Interviewer: Which surface of the target does this binder cover?

Designer: The target is a BON domain-containing protein from Dyella. The binder, a nanobody, lies across a helix that mixes charged, polar and hydrophobic side chains, and reaches the loop and strand that follow. Nothing here is measured: all structures and effects on binding are computed.

Interviewer: The target sequence is: MRLRMMAGLAIWVAGQALAFQAAPAPTHQAASQIHSSADAQLQASVRRAIANDASLSDAGHRVVVIVSDSAVVLRGRVQDDAEKSRIDMLVRSVSGVKEVTDELDVKQ

The starting binder is: EVQLVESGGGLVQPGRSLTLSCAASGFTVSSYAMGWYRQAPGKQRELVAAINSKSTQYADSVKGRFTISRDNAKNSIYLQMNSLRPEDTALYYCAALDLVRLQLYWGQGTQVTVSS

Structure prediction before any mutation:
């Protein structure tokens, strides 16, 4: 998760929303926003795959998806082992996902 | 009807190797996302390795020791397990995800026991 960082040169880019958040003039603007756009596209693809799976519970549809450098972290609570395994496999099947860290919790 | 049949499990000493096989019927393995999961007593089922059309993924605990592969002619996937450790003891399941129907299929599992 080192997408971080940071923050940069930013100033010119961006749009006004960044001005709202961007107190420090980080290298963030130099690199991470462009790469974050690619990560944002992958995140959208992963979220779409989850949303399109009508067999998931409401909890399964609300899992948190965090993407950095083609790696995905999944967080949240799901109904059972079957749902956890289903989301895990579904996300790994999305084009562009290179690695998954499955931090989903199962209610017993 | 989709069926997955695992084989190749057994009792082996630490440091040795095993190859697991999963024969698929009712679908073509190249058309599905495929993988191996394992479950030890008292633990949740966890990914071991997954394979899709262009890439493979591995659990951190098995990277460098296990290799997943696919043989389209035999409609099968394999798990080559090298440098086995007692912590690898588990029931190993083949899994297949039908991306059209969004259905996940499981085999019955094959037991791997690593013990002196």
């Amino acid at each position: 998760m080192r997408l971080r960082m940071m923050a940069g040169l930013a100033i010119w880019v961006a749009g006004q929303a960044l001005a709202f958040q961007a107190a420090p003039a980080p290298t963030h603007q130099a690199a991470s926003q462009i790469h974050s756009s690619a990560d944002a596209q992958l995140q959208a693809s992963v979220r779409r795959a989850i949303a399109n799976d009508a067999s998931l519970s409401d909890a399964g549809h609300r899992v948190v998806v965090i993407v950095s450098d083609s790696a995905v972290v999944l967080r949240g609570r799901v109904q059972d082992d079957a749902e956890k395994s289903r989301i895990d496999m579904l996300v790994r099947s999305v084009s562009g996902v290179k690695e998954v860290t499955d931090e989903l919790d199962v209610k017993q | 009807e989709v069926q997955l049949v695992e084989s190749g499990g057994g009792l082996v000493q630490p440091g040795r190797s095993l190859t697991l096989s999963c024969a698929a019927s009712g679908f073509t393995v190249s058309s599905y996302a495929m993988g191996w999961y394992r479950q030890a007593p008292g633990k949740q089922r966890e990914l071991v390795a997954a394979i899709n059309s262009k890439s493979t993924q591995y659990a951190d605990s098995v990277k460098g020791r296990f290799t997943i592969s696919r043989d389209n002619a035999k409609n099968s996937i394999y798990l080559q397990m090298n440098s086995l450790r007692p912590e690898d003891t588990a029931l190993y399941y083949c899994a297949a995800l039908d991306l059209v129907r969004l259905q996940l299929y499981w085999g019955q599992g094959t037991q791997v026991t690593v013990s002196s």

Numbering runs sequentially along each chain, not by an antibody scheme. Hypothetically, would the first trial, L99R in CDR3, make binding worse or better?

Designer: Better, by prediction, so it becomes the incumbent, the design the next trial builds on. L99 only rests against target S93. Arginine keeps that contact and hydrogen-bonds to the serine's side chain and backbone, which plausibly explains the gain. Elsewhere, binder A33 meets the same serine, while binder N52 and Q57 bond to the backbones of target R92 and V97, respectively.

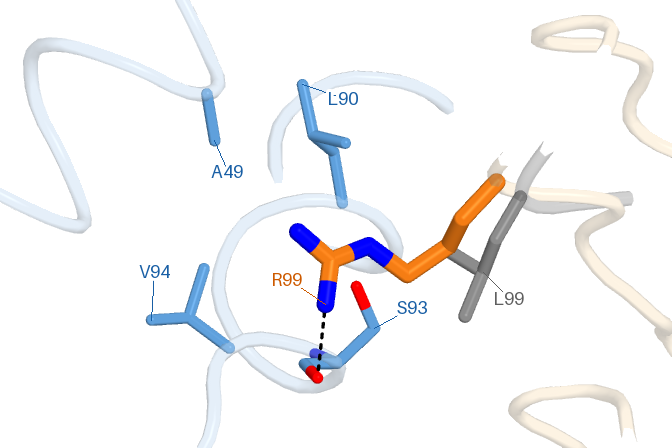
L99R is shown with the old side chain gray, the new one orange, and target A49, L90, S93 and V94 blue. Dashes in these pictures mark polar contacts in a single prediction; some don't hold up in repeat predictions, and the text doesn't count them.

Interviewer: True or false: Y32L, N52V and L102G together boost predicted affinity.

Designer: True, and all three carry forward. In CDR2, V52 trades the backbone bond with target R92 for packing against target S93. In CDR3, G102 gives up leucine's contact with target D53 but keeps the bond to target R86, which uses the binder's backbone. Position 32 in CDR1 makes no lasting contact either way. Binder R99 shifts its packing from target S93 to L90. No single substitution can take the credit.

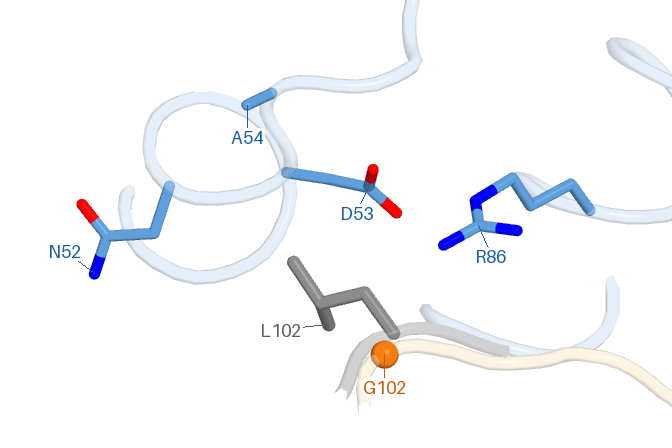
L102G appears beside target N52, D53, A54 and R86.

Interviewer: With G35M and Q57E, do we lose predicted affinity?

Designer: Yes, it falls sharply. Q57 in CDR2 hydrogen-bonds to the side chain and backbone of target R92 and lies against target R92 and K98. Glutamate lacks the amide's hydrogen-bond donor, and in a different pose it meets target M89 instead. G35 in CDR1 grazes that methionine, whereas M35 holds no stable contact.

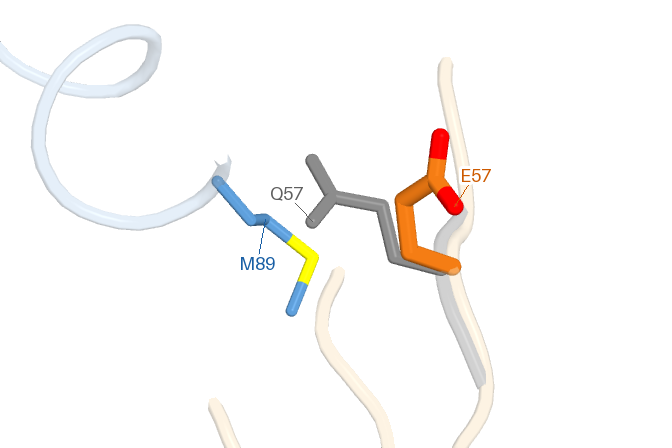
Q57E is drawn near target M89, with the old binder laid onto the new pose.

Interviewer: In the model, do Q57Y and R99N tighten or loosen the complex?

Designer: They loosen it greatly. The binder sits differently, with Y57 against target S55, A82 and R86 rather than R92 and K98. The shorter N99 loses arginine's contact with target L90 and finds no steady replacement.

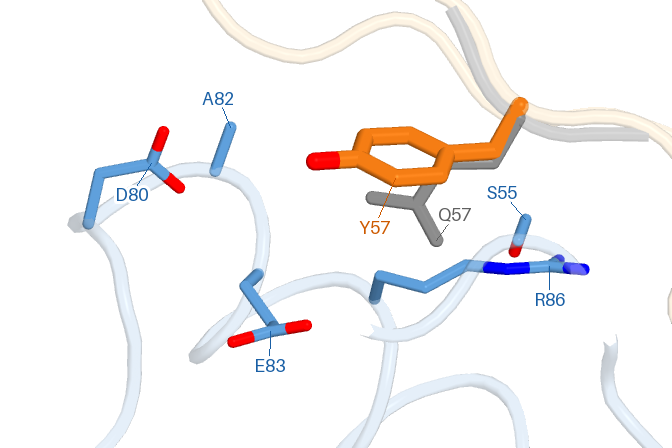
Q57Y is drawn near target S55, A82 and R86, with the old binder laid onto the new pose.

Interviewer: Briefly, what is the expected effect of V52E?

Designer: It is expected to diminish binding severely. Valine sits against target S93, while the glutamate variant has no reliable placement, so there are no new contacts to read. I infer that a longer, charged side chain fits poorly where it would have to shed water.

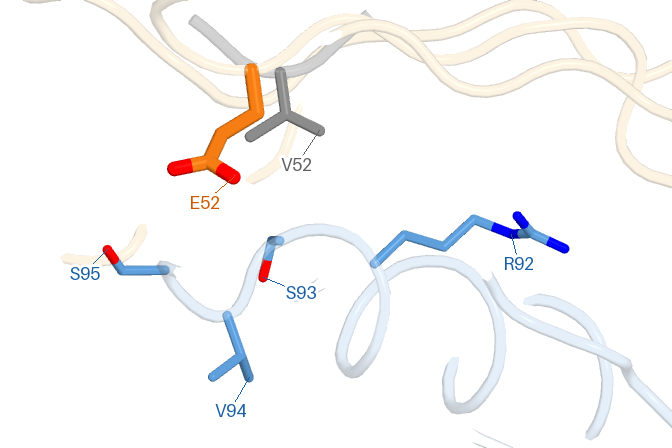
V52E appears beside target R92, S93, V94 and S95.

Interviewer: Would G102D with L104W make binding worse or better?

Designer: Much worse, the model predicts. In the incumbent's CDR3, G102 bonds to target R86, and L104 lies on target R86 and M89. The variant's pose is uncertain. Aspartate may restrict the loop, or tryptophan may crowd the helix, but this trial cannot separate them.

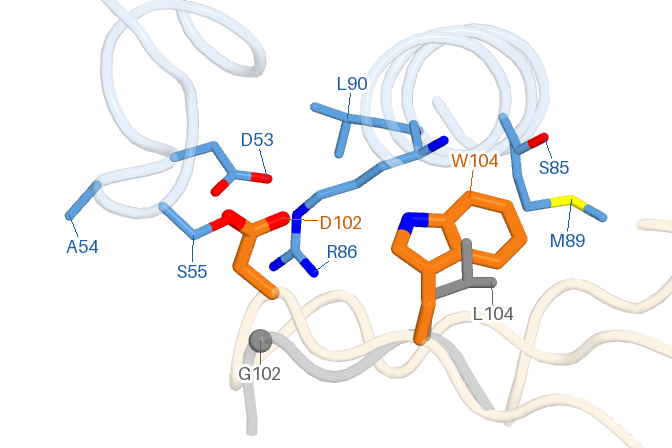
G102D and L104W are overlaid on the earlier pose, near target D53, R86 and M89.

Interviewer: True or false: A95V with L97N raises predicted affinity.

Designer: False; it drops steeply. Both lie in CDR3, where A95 brushes target M89 and L97 covers target M89 and L90. No dependable pose emerges. Placing a polar amide against that hydrophobic pair is a likely cost, though valine's added bulk could contribute.

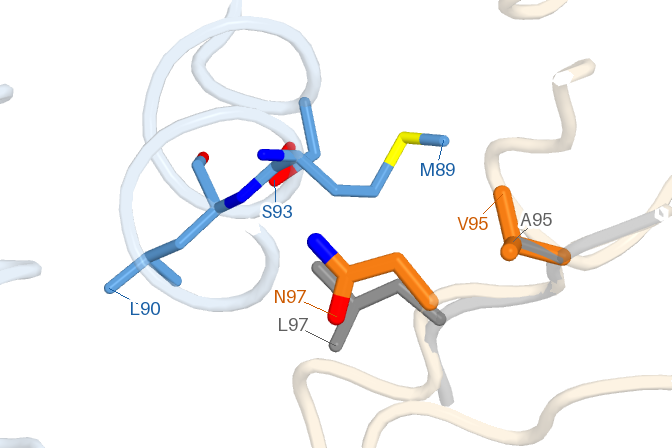
A95V and L97N are overlaid on the earlier pose, near target M89, L90 and S93.

Interviewer: If we make V52N, Q57Y and R99G, do we lose affinity?

Designer: Yes, the predicted loss is large. These substitutions replace the side chains meeting target S93, R92, K98 and L90 all at once, and the model cannot settle on a placement. The blame cannot be divided.

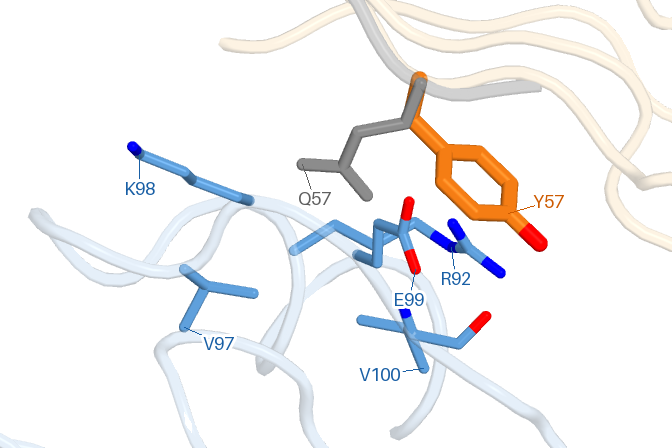
Q57Y is overlaid on the earlier pose, near target R92, V97 and K98.

Interviewer: Does G35K tighten or loosen the modelled complex?

Designer: It loosens it drastically. Glycine only just reaches target M89, and lysine leaves no trustworthy pose. The space beside that methionine is probably too small and too hydrophobic for a long, charged side chain.

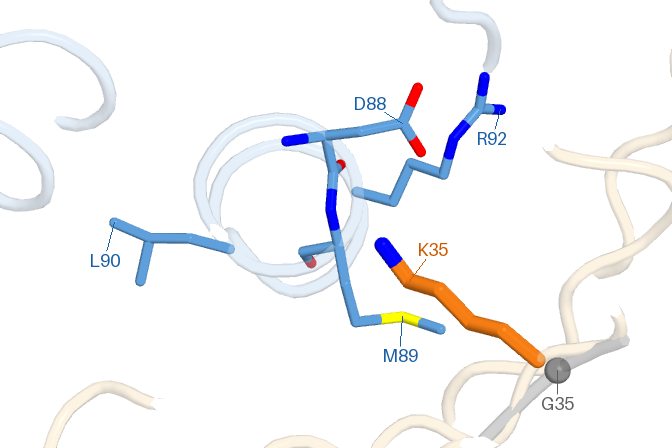
G35K is overlaid on the earlier pose, near target D88, M89, L90 and R92.

Interviewer: What should we expect from V52N with Q57Y?

Designer: Far weaker predicted binding. Even with binder R99 retained, the pose is unresolved. Asparagine replaces valine's packing surface at target S93, but earlier designs dock with it. Suspicion therefore leans toward tyrosine, whose ring is unlikely to reproduce glutamine's bonds to target R92, although it is not tested alone.

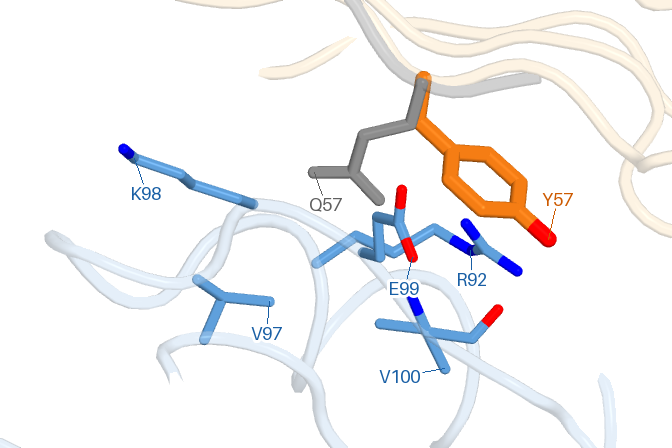
Q57Y is overlaid on the earlier pose, beside target R92, K98 and E99.

Interviewer: Hypothetically, is the binder worse or better with Q103W?

Designer: Far worse in the prediction. Q103 in CDR3 hardly meets target R86, and tryptophan gains no steady contact. The pose shifts, and neighbouring binder L104 loses its packing on that arginine. The harm may thus be indirect, with the large ring disturbing how the loop sits.

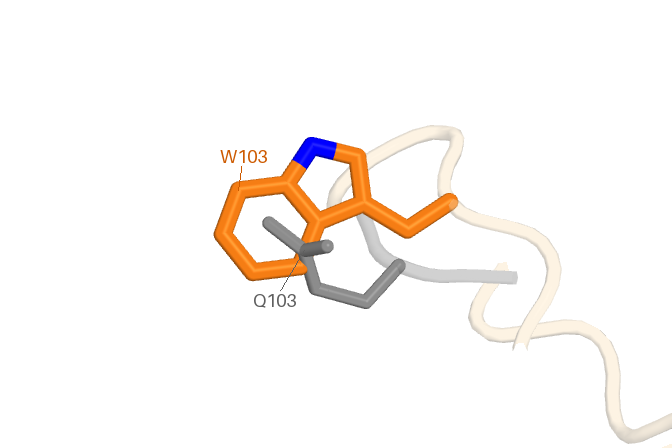
Q103W is shown with the old binder laid onto the new pose and no target residue close enough to draw.

Interviewer: True or false: A33W with T56Y boosts modelled affinity.

Designer: False; it goes far down. A33 in CDR1 fits against target S93, and T56 in CDR2 skims target K98. With aromatic rings at both, the binder cannot be placed reliably. Crowding where alanine's methyl group sits is one possible cause.

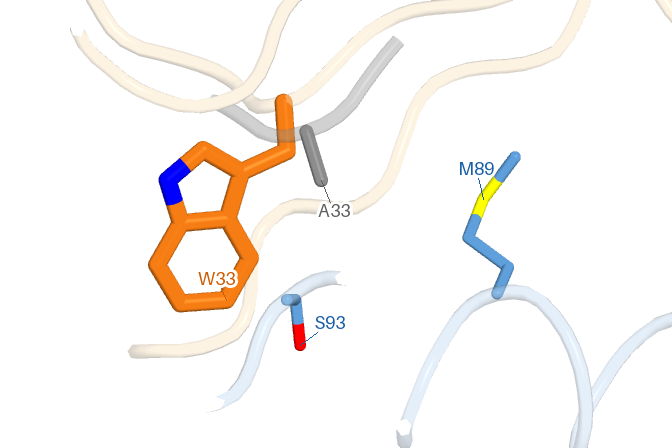
A33W appears beside target M89 and S93.

Interviewer: Do Q57F, R99G and G102N cost us affinity?

Designer: Yes, predicted affinity falls a long way. In a new pose, F57, whose side chain cannot replace glutamine's hydrogen bonds, leaves target R92 for R86. G99 loses target L90. N102 bonds to target R92 and the backbone of target V100 instead of R86. Fresh hydrogen bonds in a rearranged complex need not signal improvement.

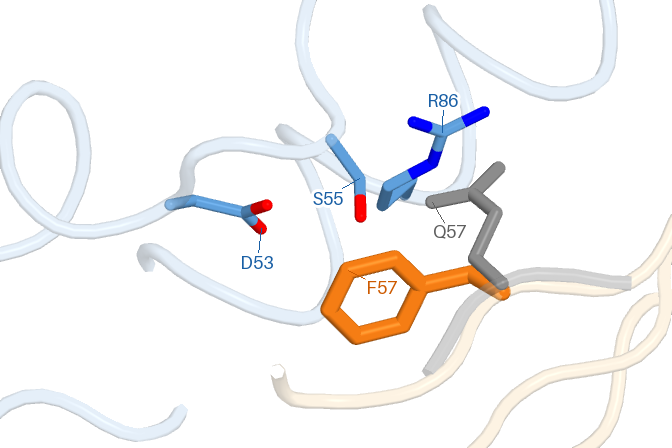
Q57F is drawn near target D53, S55 and R86, with the old binder laid onto the new pose.

Interviewer: In the model, is the complex tighter or looser with Q57Y and R99Q?

Designer: Much looser. The binder docks differently: Y57 abandons target R92 and K98, lies on target A82 and R86, and bonds to the backbone of target E83. Q99 exchanges target L90 for bonds to target S85 and D102. These apparently do not make up for the original arrangement.

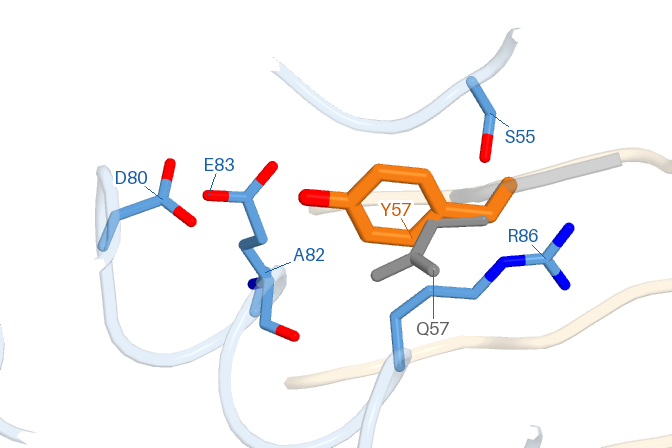
Q57Y is drawn near target A82, E83 and R86, with the old binder laid onto the new pose.

Interviewer: In short, what is the expected effect of Q57Y with R99G?

Designer: Binding is expected to weaken greatly. The glutamine that holds target R92 and the arginine that lies on target L90 are both gone, and no clear pose remains. Keeping binder V52 is not enough to rescue this pair.

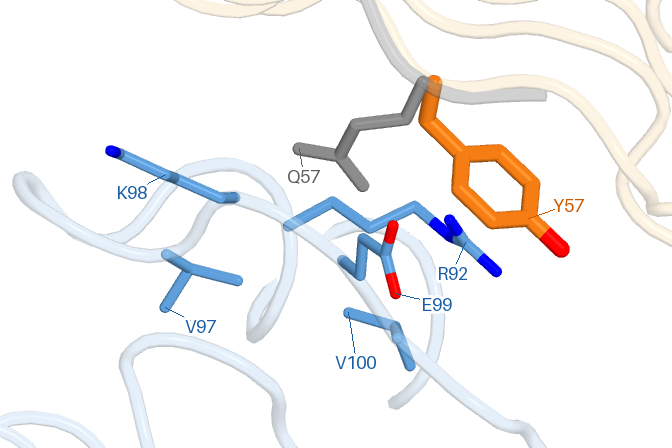
Q57Y is overlaid on the earlier pose, alongside target R92, K98 and V100.

Interviewer: Would Q57D, R99L and L104I leave binding worse or better?

Designer: Far worse, as computed, with no reliable pose. Aspartate may be too short to mimic glutamine at target R92, leucine removes position 99's polar tip, and isoleucine moves the branch in a side chain fitted to target R86 and M89. Any of these could matter.

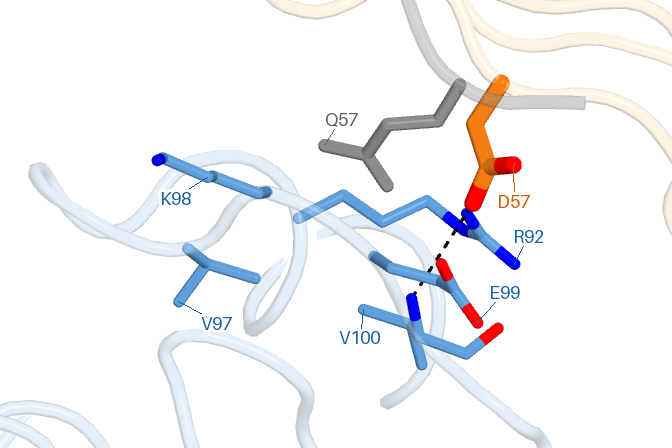
Q57D appears beside target R92, V97, K98 and E99.

Interviewer: True or false: M34L with L97S increases predicted affinity.

Designer: False; it falls heavily. M34 in CDR1 has only a glancing contact with target M89, whereas L97 covers target M89 and L90. The variant's placement is uncertain, but small, polar serine would plausibly leave that patch uncovered. An effect of M34L remains possible.

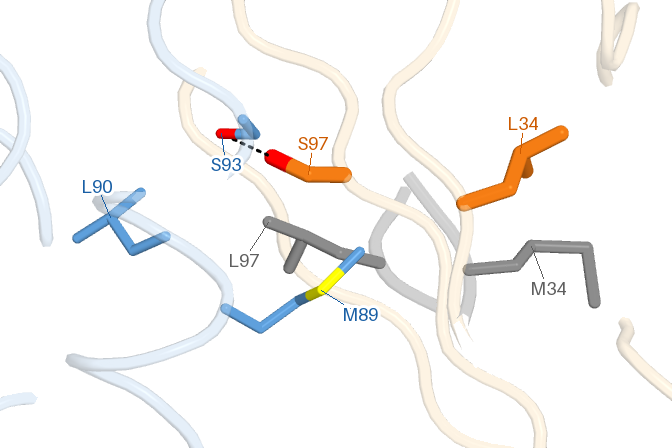
M34L and L97S appear beside target M89, L90 and S93.

Interviewer: If we make L32Y and G35A, do we lose affinity?

Designer: No, we gain predicted affinity, and this becomes the incumbent. Alanine's methyl group settles against target M89, which glycine scarcely reaches, and binder R99 regains its packing on target S93. Position 32 returns to tyrosine, still without steady contact. Filling a small hydrophobic gap is an appealing explanation, though the two substitutions are not separated.

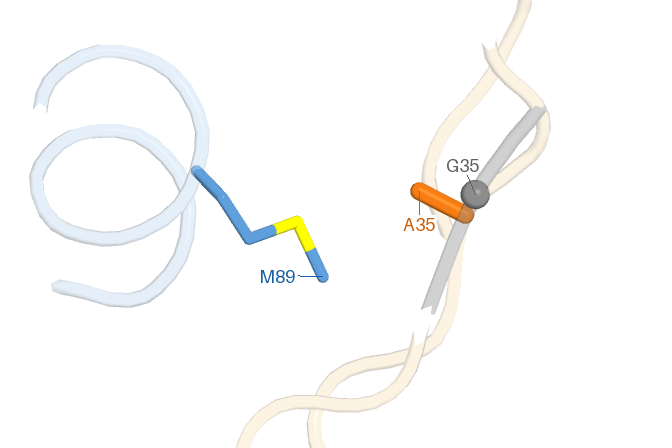
G35A appears beside target M89.

Interviewer: Do V52D and L97I tighten or loosen the modelled complex?

Designer: They loosen it severely, leaving no credible pose. Aspartate puts a charge where valine meets target S93, echoing V52E. Isoleucine stays hydrophobic but presents a different shape to target M89 and L90; its own effect is unknown.

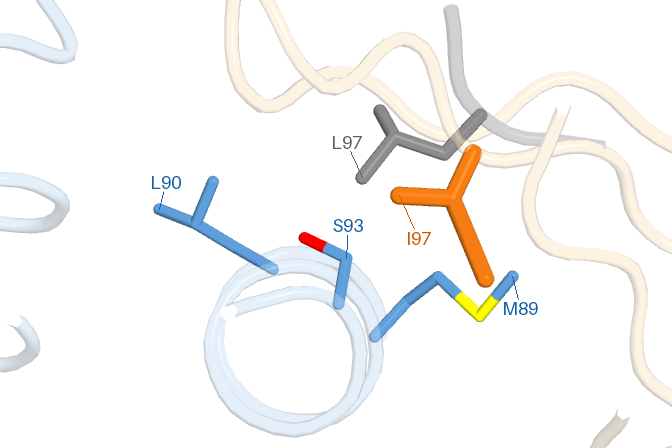
L97I is overlaid on the earlier pose, near target M89, L90 and S93.

Interviewer: Which design ranks best overall?

Designer: The incumbent carrying G35A, N52V, L99R and L102G. It is predicted to bind far better than the start, with a confidently modelled interface.

Its sequence is: EVQLVESGGGLVQPGRSLTLSCAASGFTVSSYAMAWYRQAPGKQRELVAAIVSKSTQYADSVKGRFTISRDNAKNSIYLQMNSLRPEDTALYYCAALDRVRGQLYWGQGTQVTVSS

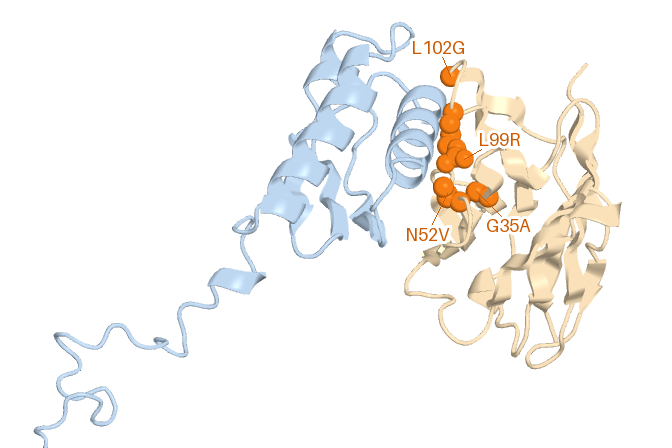
The final complex shows the target in pale blue, the binder in pale orange, and side chains that differ from the start as orange spheres.

Interviewer: What does this target want from a binder?

Designer: The predictions favor closely fitted hydrophobic cover for the helix: A35, L97 and L104 around target M89, with L97 also on target L90. Around target S93 they favor compact A33 and V52 beside the long R99. At target R92 they favor Q57, whose amide can both donate and accept hydrogen bonds. Every variant replacing it fares far worse, though always with other substitutions present. At binder position 102, glycine suffices for the backbone bond to target R86.

The framework adds contacts that no trial probes: Y37 bonds to target D88, L47 lies on target R92, W106 meets target S85, and K63 forms a salt bridge with target E99.

The predictions argue against an acidic residue at binder position 52, long side chains at 35 and tryptophan at 103. Less certainly, because the substitutions come in combination, they also disfavor polar residues at 97 and bulky rings at 33 or 104.